The starting design is a 92-residue minibinder that lays two helices and the loop between them against its target, a bacterial phosphotyrosine protein phosphatase I domain-containing protein.

Target: MKRTRVLFLCTANSARSQMAEAFLRKHGRGSFEPFSAGLKPSEINPLTIEVMRERGIDLEAEGHRSKGLVEEFLKEQVHVGYLITVCGGAEENCPIYPWAGVREFWDLEDPAALEGSRDERLALFREVRDRIESRVMDFVEEHSQNSRREPD

Starting design: NKEEKIEKLSKDIVEMLEILIEIMQIVIDYVENGGILSKEELDRVIKWVGHELSEIIESIKENELAEEYKDKIYSLLKKALKLFERLKEKRQ

Predicted starting complex, target first:
Amino acid sequence: MKRTRVLFLCTANSARSQMAEAFLRKHGRGSFEPFSAGLKPSEINPLTIEVMRERGIDLEAEGHRSKGLVEEFLKEQVHVGYLITVCGGAEENCPIYPWAGVREFWDLEDPAALEGSRDERLALFREVRDRIESRVMDFVEEHSQNSRREPD
Amino acid sequence: NKEEKIEKLSKDIVEMLEILIEIMQIVIDYVENGGILSKEELDRVIKWVGHELSEIIESIKENELAEEYKDKIYSLLKKALKLFERLKEKRQ
């Protein structure tokens, strides 16, 4: 069975989309080819790396990096089966990608936006991480059922 | 400080304008070279670019810009607005 390409998209590709990519790779049972990108790429947030390690995922060892949507996807006209924007707020404020089959919007809080102590910021990163993992597992179950019930 | 904030805003505006210009150019070139893009897909690009350009214009009106970036910002904005009109024409 061909692997379905899934592009997770946020602004910086430093937290939410990185987590989603990694969790889909972990839980996707080999059915998905996950990617992530940002409109304004930066470095992966150190707290992202830390909270993912708590789930046994070493983003750096897996080759994760912050990737530019324009440079690595638009210019190459990469077609994806799913585009999943992981921005908070209204969907129309999220970056767009034209070569996608199915589009989903996951309204997820930006954990990097919290001003607070390290412990407070870390707690939010963990909360968002857990919500993303749950949502990814729901996505995998929904897509696998649809694939089996609606072949081609 | 205040000067650092003004410079950061100015750099952020330049960066976003350059991104919007490149996105519009890629989409226009794709369509002009016979690429197939649905009206819905094109409308999504137009809506998003229009929103971002409106936000940039409002930011320019409401804020002080770093002097060294002013000419570049206005030049990029002019280019972006011209490309936006071309992009909307591809809806035909």

Helix 1 runs across the target's L39, K40, V70, L74 and K75 and reaches W99. The loop rests on target P98, and helix 2 covers the target's N93 to P98 stretch and R103. All structures and effects here come from computation, not experiment. Each variant is compared with the template, the best design so far, and mutations always refer to the binder.

## Position 19

Q: Is the I19T variant better, worse or the same as the template for binding the target?

A: Worse, by prediction. I19 in helix 1 packs against target L39, whereas threonine only grazes L39 and V70. A smaller, more polar side chain probably covers this hydrophobic spot less well.

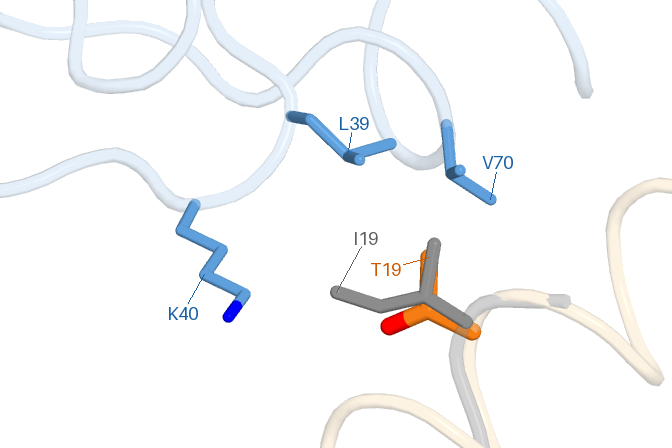
I19T near target L39, K40 and V70, with the old side chain gray, the new one orange and target residues blue. The close-ups each come from a single predicted structure, whose polar contacts are dashed; only those that persist from model to model count as bonds in the text.

## Positions 15 and 41

Q: How do E15H and E41P look for binding?

A: Unremarkable, with predicted binding about unchanged. Histidine still lies against target K40, and proline against P98, while binder E40 gains a salt bridge to target R103. Neither glutamate seems essential here.

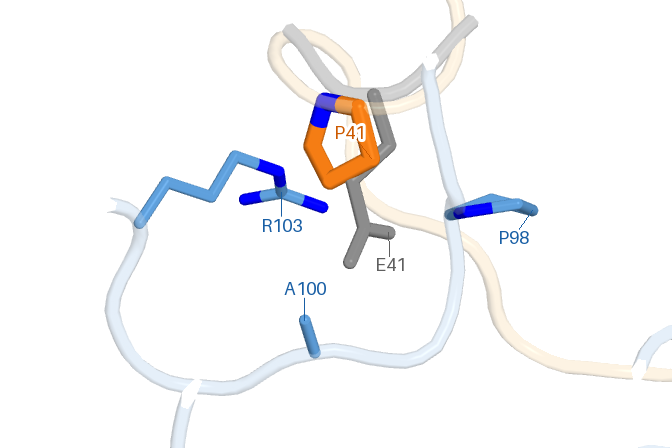
E41P beside target P98, A100 and R103.

## Position 37

Q: Where does the L37Y variant land relative to the template?

A: Below it in predicted binding. This loop position rests on target P98 with either side chain, so the contacts do not explain the drop.

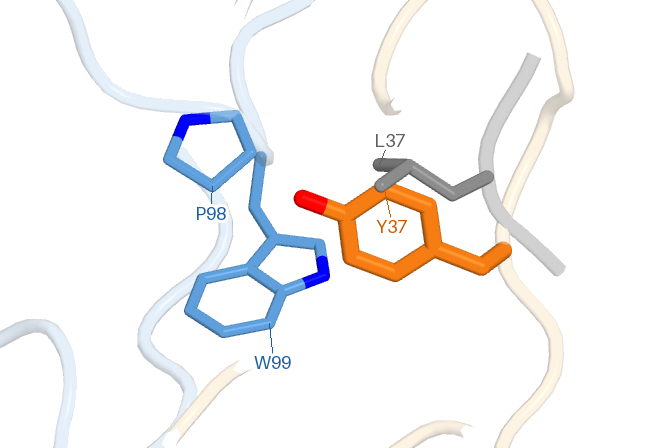
L37Y beside target P98 and W99.

## Position 52

Q: With E52Q, would you expect a stronger or weaker binder?

A: Stronger, in the model. The light contact of this helix 2 residue shifts from target N93 to E92, and binder H51 now packs on E92, although binder Y30 loses its hydrogen bond to W99. Removing a negative charge near the acidic target residues E91 and E92 plausibly helps. E52Q enters the template.

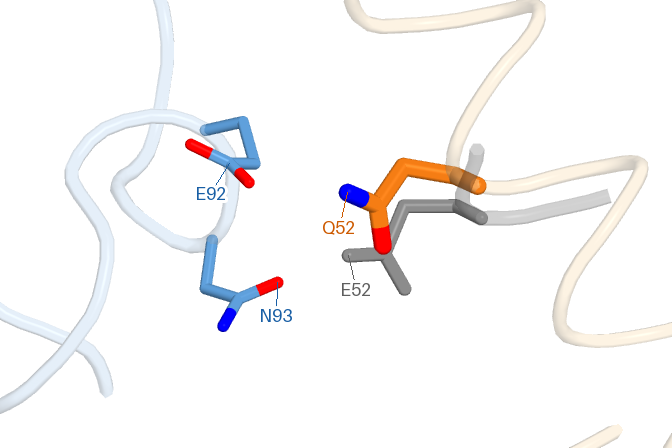
E52Q near target E92 and N93.

## Positions 22 and 52

Q: Where does the variant with E22Q and Q52P stand against the template?

A: Far behind in predicted binding, with no reliable placement on the target. E22 had packed on target V70 and, despite nearby E71, formed a salt bridge with K75. Glutamine cannot pair charges, and proline may distort helix 2. Either could be responsible.

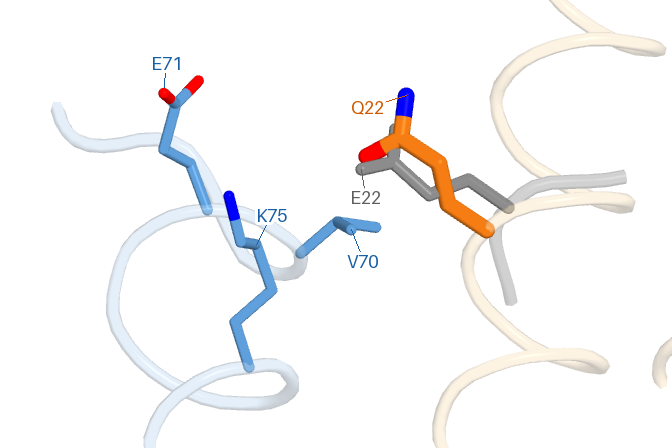
E22Q with target V70, E71 and K75.

## Positions 15 and 30

Q: Is the variant with E15S and Y30I better, worse or the same?

A: Predicted to be worse. Serine hardly reaches target K40, which glutamate lay against. Isoleucine keeps the tyrosine's contacts with target Q77 and W99, and the backbone of binder I36 gains a hydrogen bond to W99. Both side chains shrink, so thinner packing at either could explain the result.

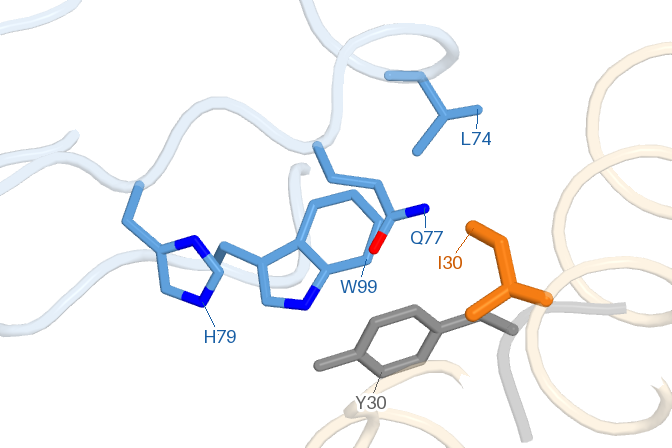
Y30I among target L74, Q77, H79 and W99.

## Positions 23 and 41

Q: How do I23Y and E41T look for binding?

A: Promising: predicted binding improves. Y23 keeps the packing on target V70 and L74 and adds a hydrogen bond to the I96 backbone, which isoleucine's side chain cannot make. T41 settles on target P98 and hydrogen bonds to R103, where glutamate only brushed the surface. Nearby contacts reshuffle, and binder W48 loses its hydrogen bond to the target C94 backbone. The two mutations share the credit, and both are carried forward.

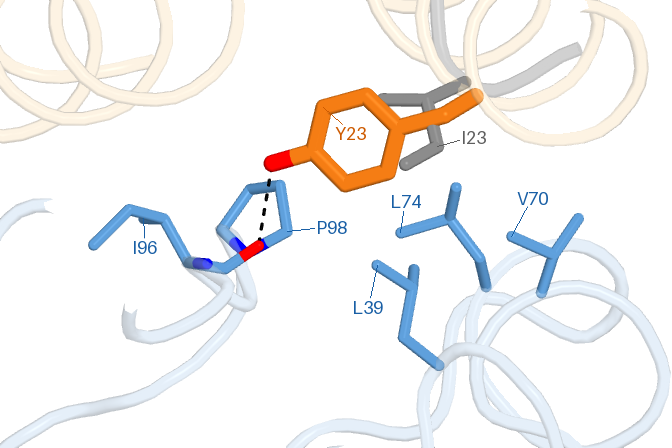
I23Y among target L39, V70, L74, I96 and P98.

## Position 16

Q: Where does M16L land relative to the template?

A: On par, as computed. Methionine in helix 1 packs on target L39 and K40, while leucine just skims L39. Binder H51 also stops packing on N93, but a new salt bridge from binder D12 to K40 may compensate. M16 stays.

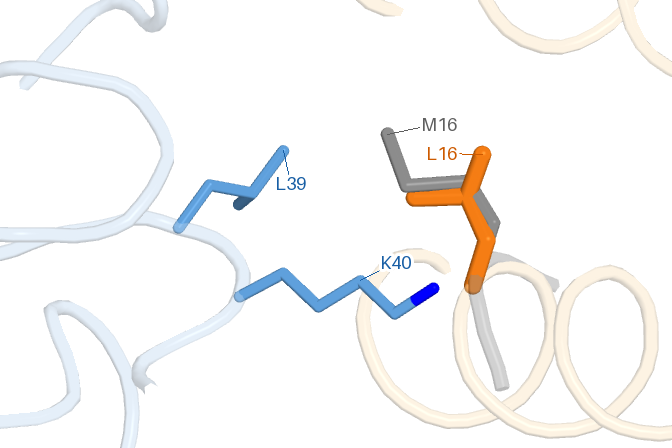
M16L beside target L39 and K40.

## Positions 37 and 48

Q: Would L37F with W48A give a stronger or weaker binder?

A: Stronger, by prediction. F37 extends the loop's contact from target P98 to W99. Alanine keeps only I96 of the tryptophan's partners, giving up L39, C94 and P95, while binder D12 and E15 engage target K40. Shedding bulk may let the helices seat better, though this variant cannot separate the mutations. Both join the template.

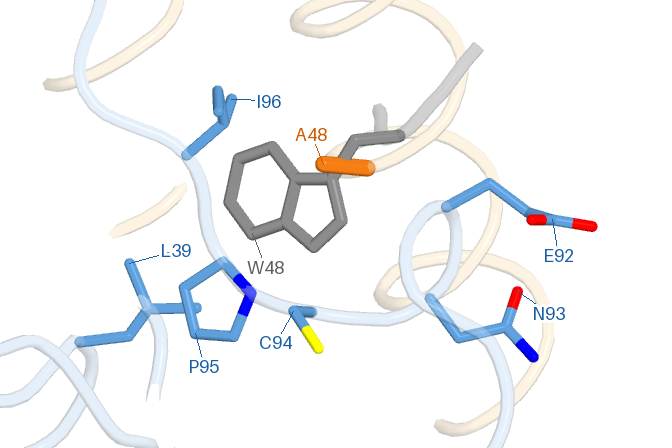
W48A facing target L39 and the stretch from E92 to I96.

## Positions 44 and 52

Q: Where does the variant with R44T and Q52E stand?

A: Behind the template, in the model. R44 in helix 2 has been forming a salt bridge with target E91, and threonine trades it for packing on I96. E52 keeps target L39 and adds packing and a hydrogen bond with N93. Both mutations make the binder more negative near an acidic patch, which probably outweighs the new contacts.

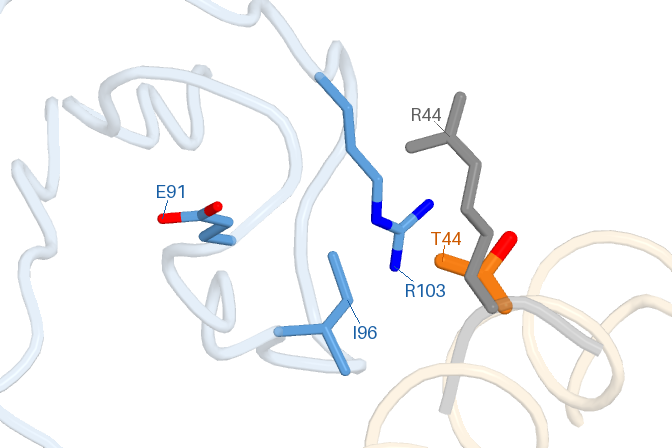
R44T near target E91, I96 and R103.

## Positions 14 and 37

Q: Is the variant with V14I and F37L better, worse or the same?

A: About the same in predicted binding. Position 14 has no lasting target contact with either residue. Leucine keeps target P98 but loses W99, suggesting that this contact is dispensable and that W48A may have mattered more in the earlier gain. The template is unchanged.

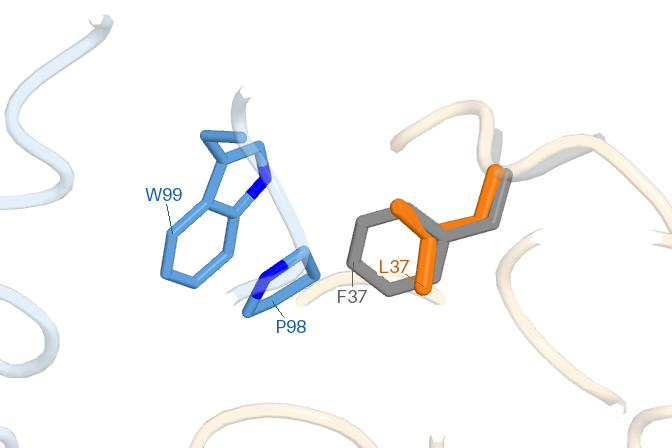
F37L next to target P98 and W99.

## Positions 37 and 41

Q: How do F37L and T41E look for binding?

A: Very poor; predicted binding deteriorates sharply. Leucine loses target W99 and scarcely meets P98. Glutamate gives up threonine's hydrogen bond to R103 and its snug fit on P98, although binder R44 now packs on R103. Since F37L was tolerated alongside V14I, suspicion falls mainly on T41E. An opposite charge near R103 is apparently not enough.

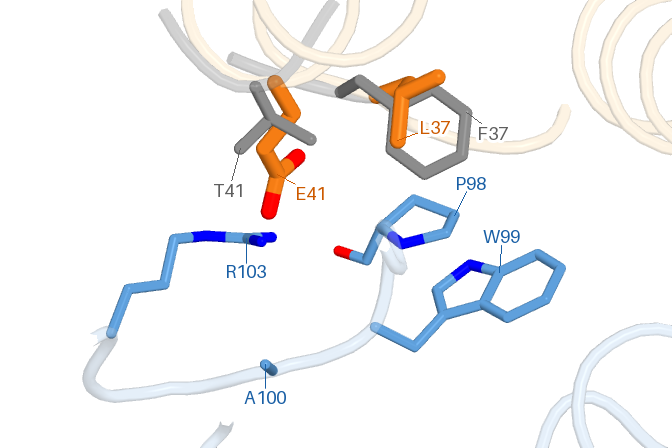
T41E and F37L facing target P98, W99, A100 and R103.

## Position 41

Q: Where does T41Y land relative to the template?

A: Far below it, by prediction. Tyrosine still packs on target P98, but the hydrogen bond to R103 disappears, and binder Q52 leaves target L39. The site seems to suit a hydroxyl held close to the helix, and tyrosine carries its own much farther out.

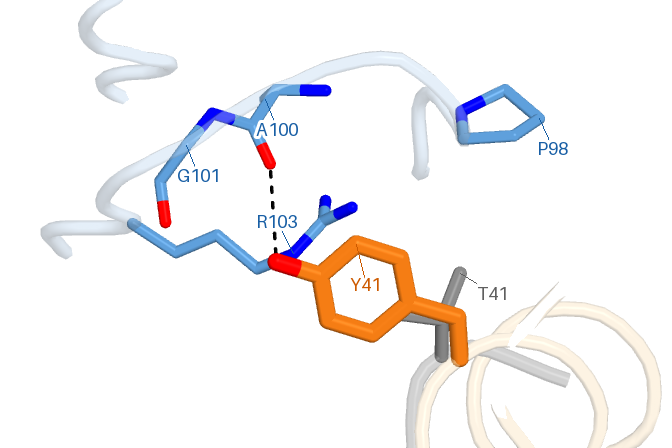
T41Y beside target P98, A100, G101 and R103.

## Positions 37 and 44

Q: With F37Y and R44N, would you expect a stronger or weaker binder?

A: Much weaker, as modelled. Tyrosine retains target P98 and W99, but asparagine loses the E91 salt bridge and only brushes I96 and R103. Binder Y30 also comes off target Q77. The missing charge pair is a plausible cause, but tyrosine at 37 was unfavorable before and may contribute.

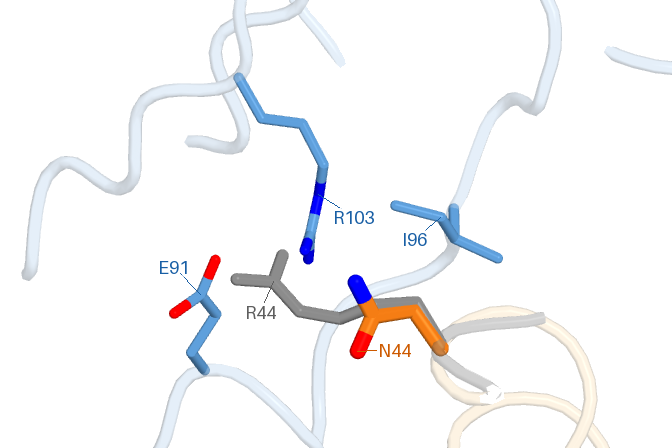
R44N near target E91, I96 and R103.

## Positions 23 and 37

Q: Where does the variant with Y23K and F37Y stand?

A: Far behind the template in predicted binding, with no trustworthy bound arrangement. Y23 had covered target V70 and L74 and hydrogen bonded to the I96 backbone. Lysine would bring a charge into that hydrophobic patch, a likely penalty, though F37Y, in the loop over P98 and W99, may share the blame.

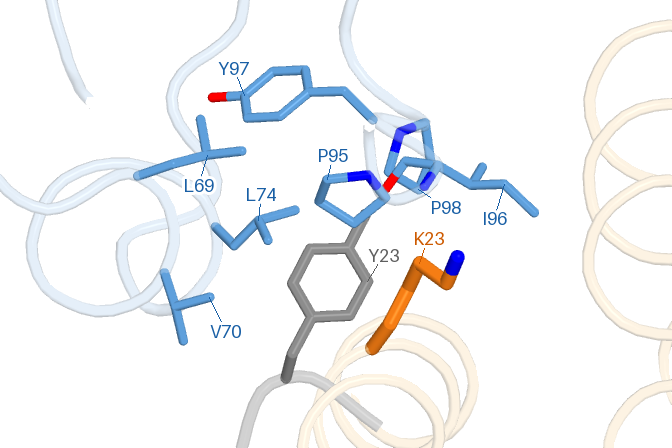
Y23K among target V70, L74, I96 and P98.

## Position 48

Q: Is A48L better, worse or the same as the template?

A: Worse, as computed. Leucine adds target P95 to alanine's contact with I96, yet binder V45 stops packing on I96, and binder D12 on K40. As with tryptophan, extra bulk here may keep the rest of the interface from settling.

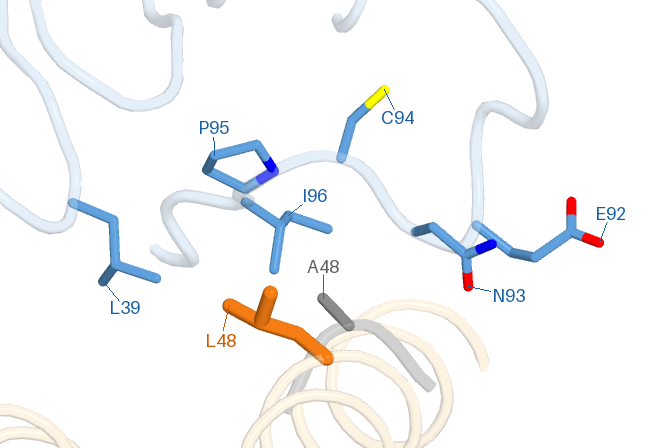
A48L facing target L39 and the stretch from E92 to I96.

## Position 19 again

Q: How does I19Q look for binding?

A: Very poor, with a large predicted loss. Isoleucine packs on target L39 and K40, and glutamine keeps only L39. Binder L20 and Y23 gain packing, but H51 shifts from target N93 to E92 and Q52 loses L39. Together with I19T, this suggests that the position needs a hydrophobic side chain.

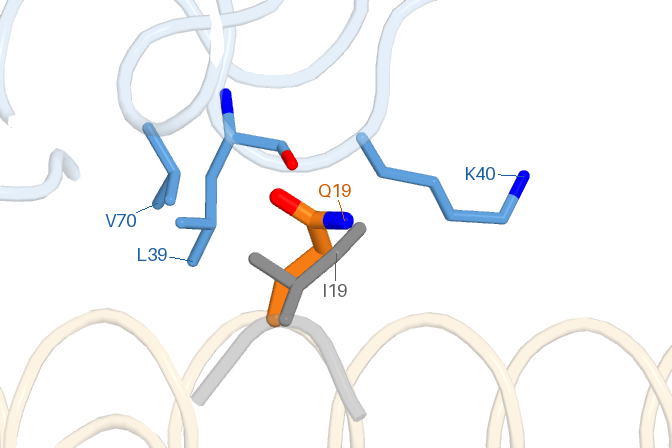
I19Q near target L39, K40 and V70.

## Positions 37 and 51

Q: Where does the variant with F37L and H51K land?

A: Below the template in predicted binding. Leucine again loses target W99. Lysine keeps histidine's hydrogen bond to target N93 but packs on E92 instead of N93, and binder Q52 loses L39. Given the earlier tolerance of F37L, H51K is the likelier cause, perhaps because a flexible chain fits N93 less well than a ring.

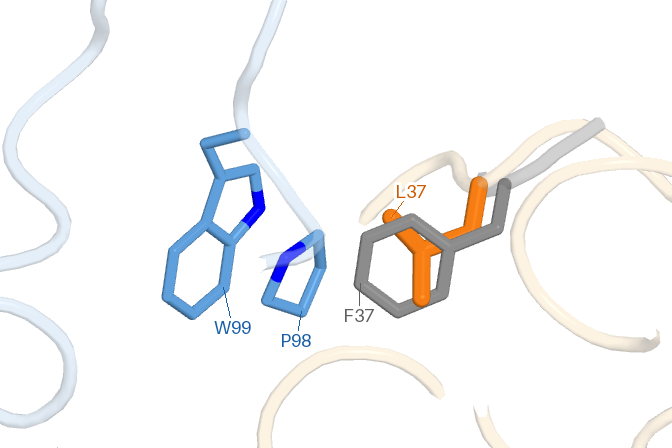
F37L against target P98 and W99.

## The resulting design

The best design carries I23Y, L37F, E41T, W48A and E52Q. It is predicted to bind far better than the starting design, with a confidently modelled interface.

Final design: NKEEKIEKLSKDIVEMLEILIEYMQIVIDYVENGGIFSKETLDRVIKAVGHQLSEIIESIKENELAEEYKDKIYSLLKKALKLFERLKEKRQ

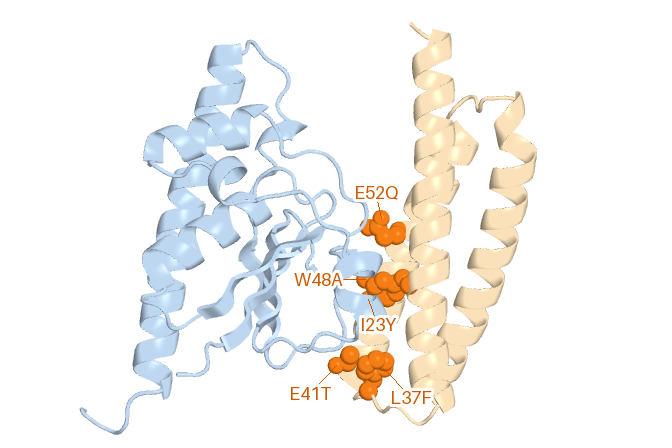
The whole final complex, with the target pale blue, the binder pale orange and side chains that differ from the start as orange spheres.

What does this target want from a binder? Along helix 1, the predictions favor hydrophobic I19 against target L39 and K40, and Y23 covering V70 and L74 while hydrogen bonding to the I96 backbone. Around them, the best design has acidic D12, E15 and E22 paired with target K40 and K75, and I26 and Y30 packed along L74 to W99, though these were never varied singly. In the loop, phenylalanine or leucine suits position 37 over target P98.

Along helix 2, the predictions favor small, polar T41 by target R103, positive R44 opposite E91, tiny A48 over I96, H51 on N93 and neutral Q52. They disfavor polar residues at 19, tyrosine at 37, long or bulky side chains at 41, bulk at 48 and added negative charge near target E91 and E92. Lysine at 23 and proline at 52 are also suspect, although each appeared only alongside another mutation.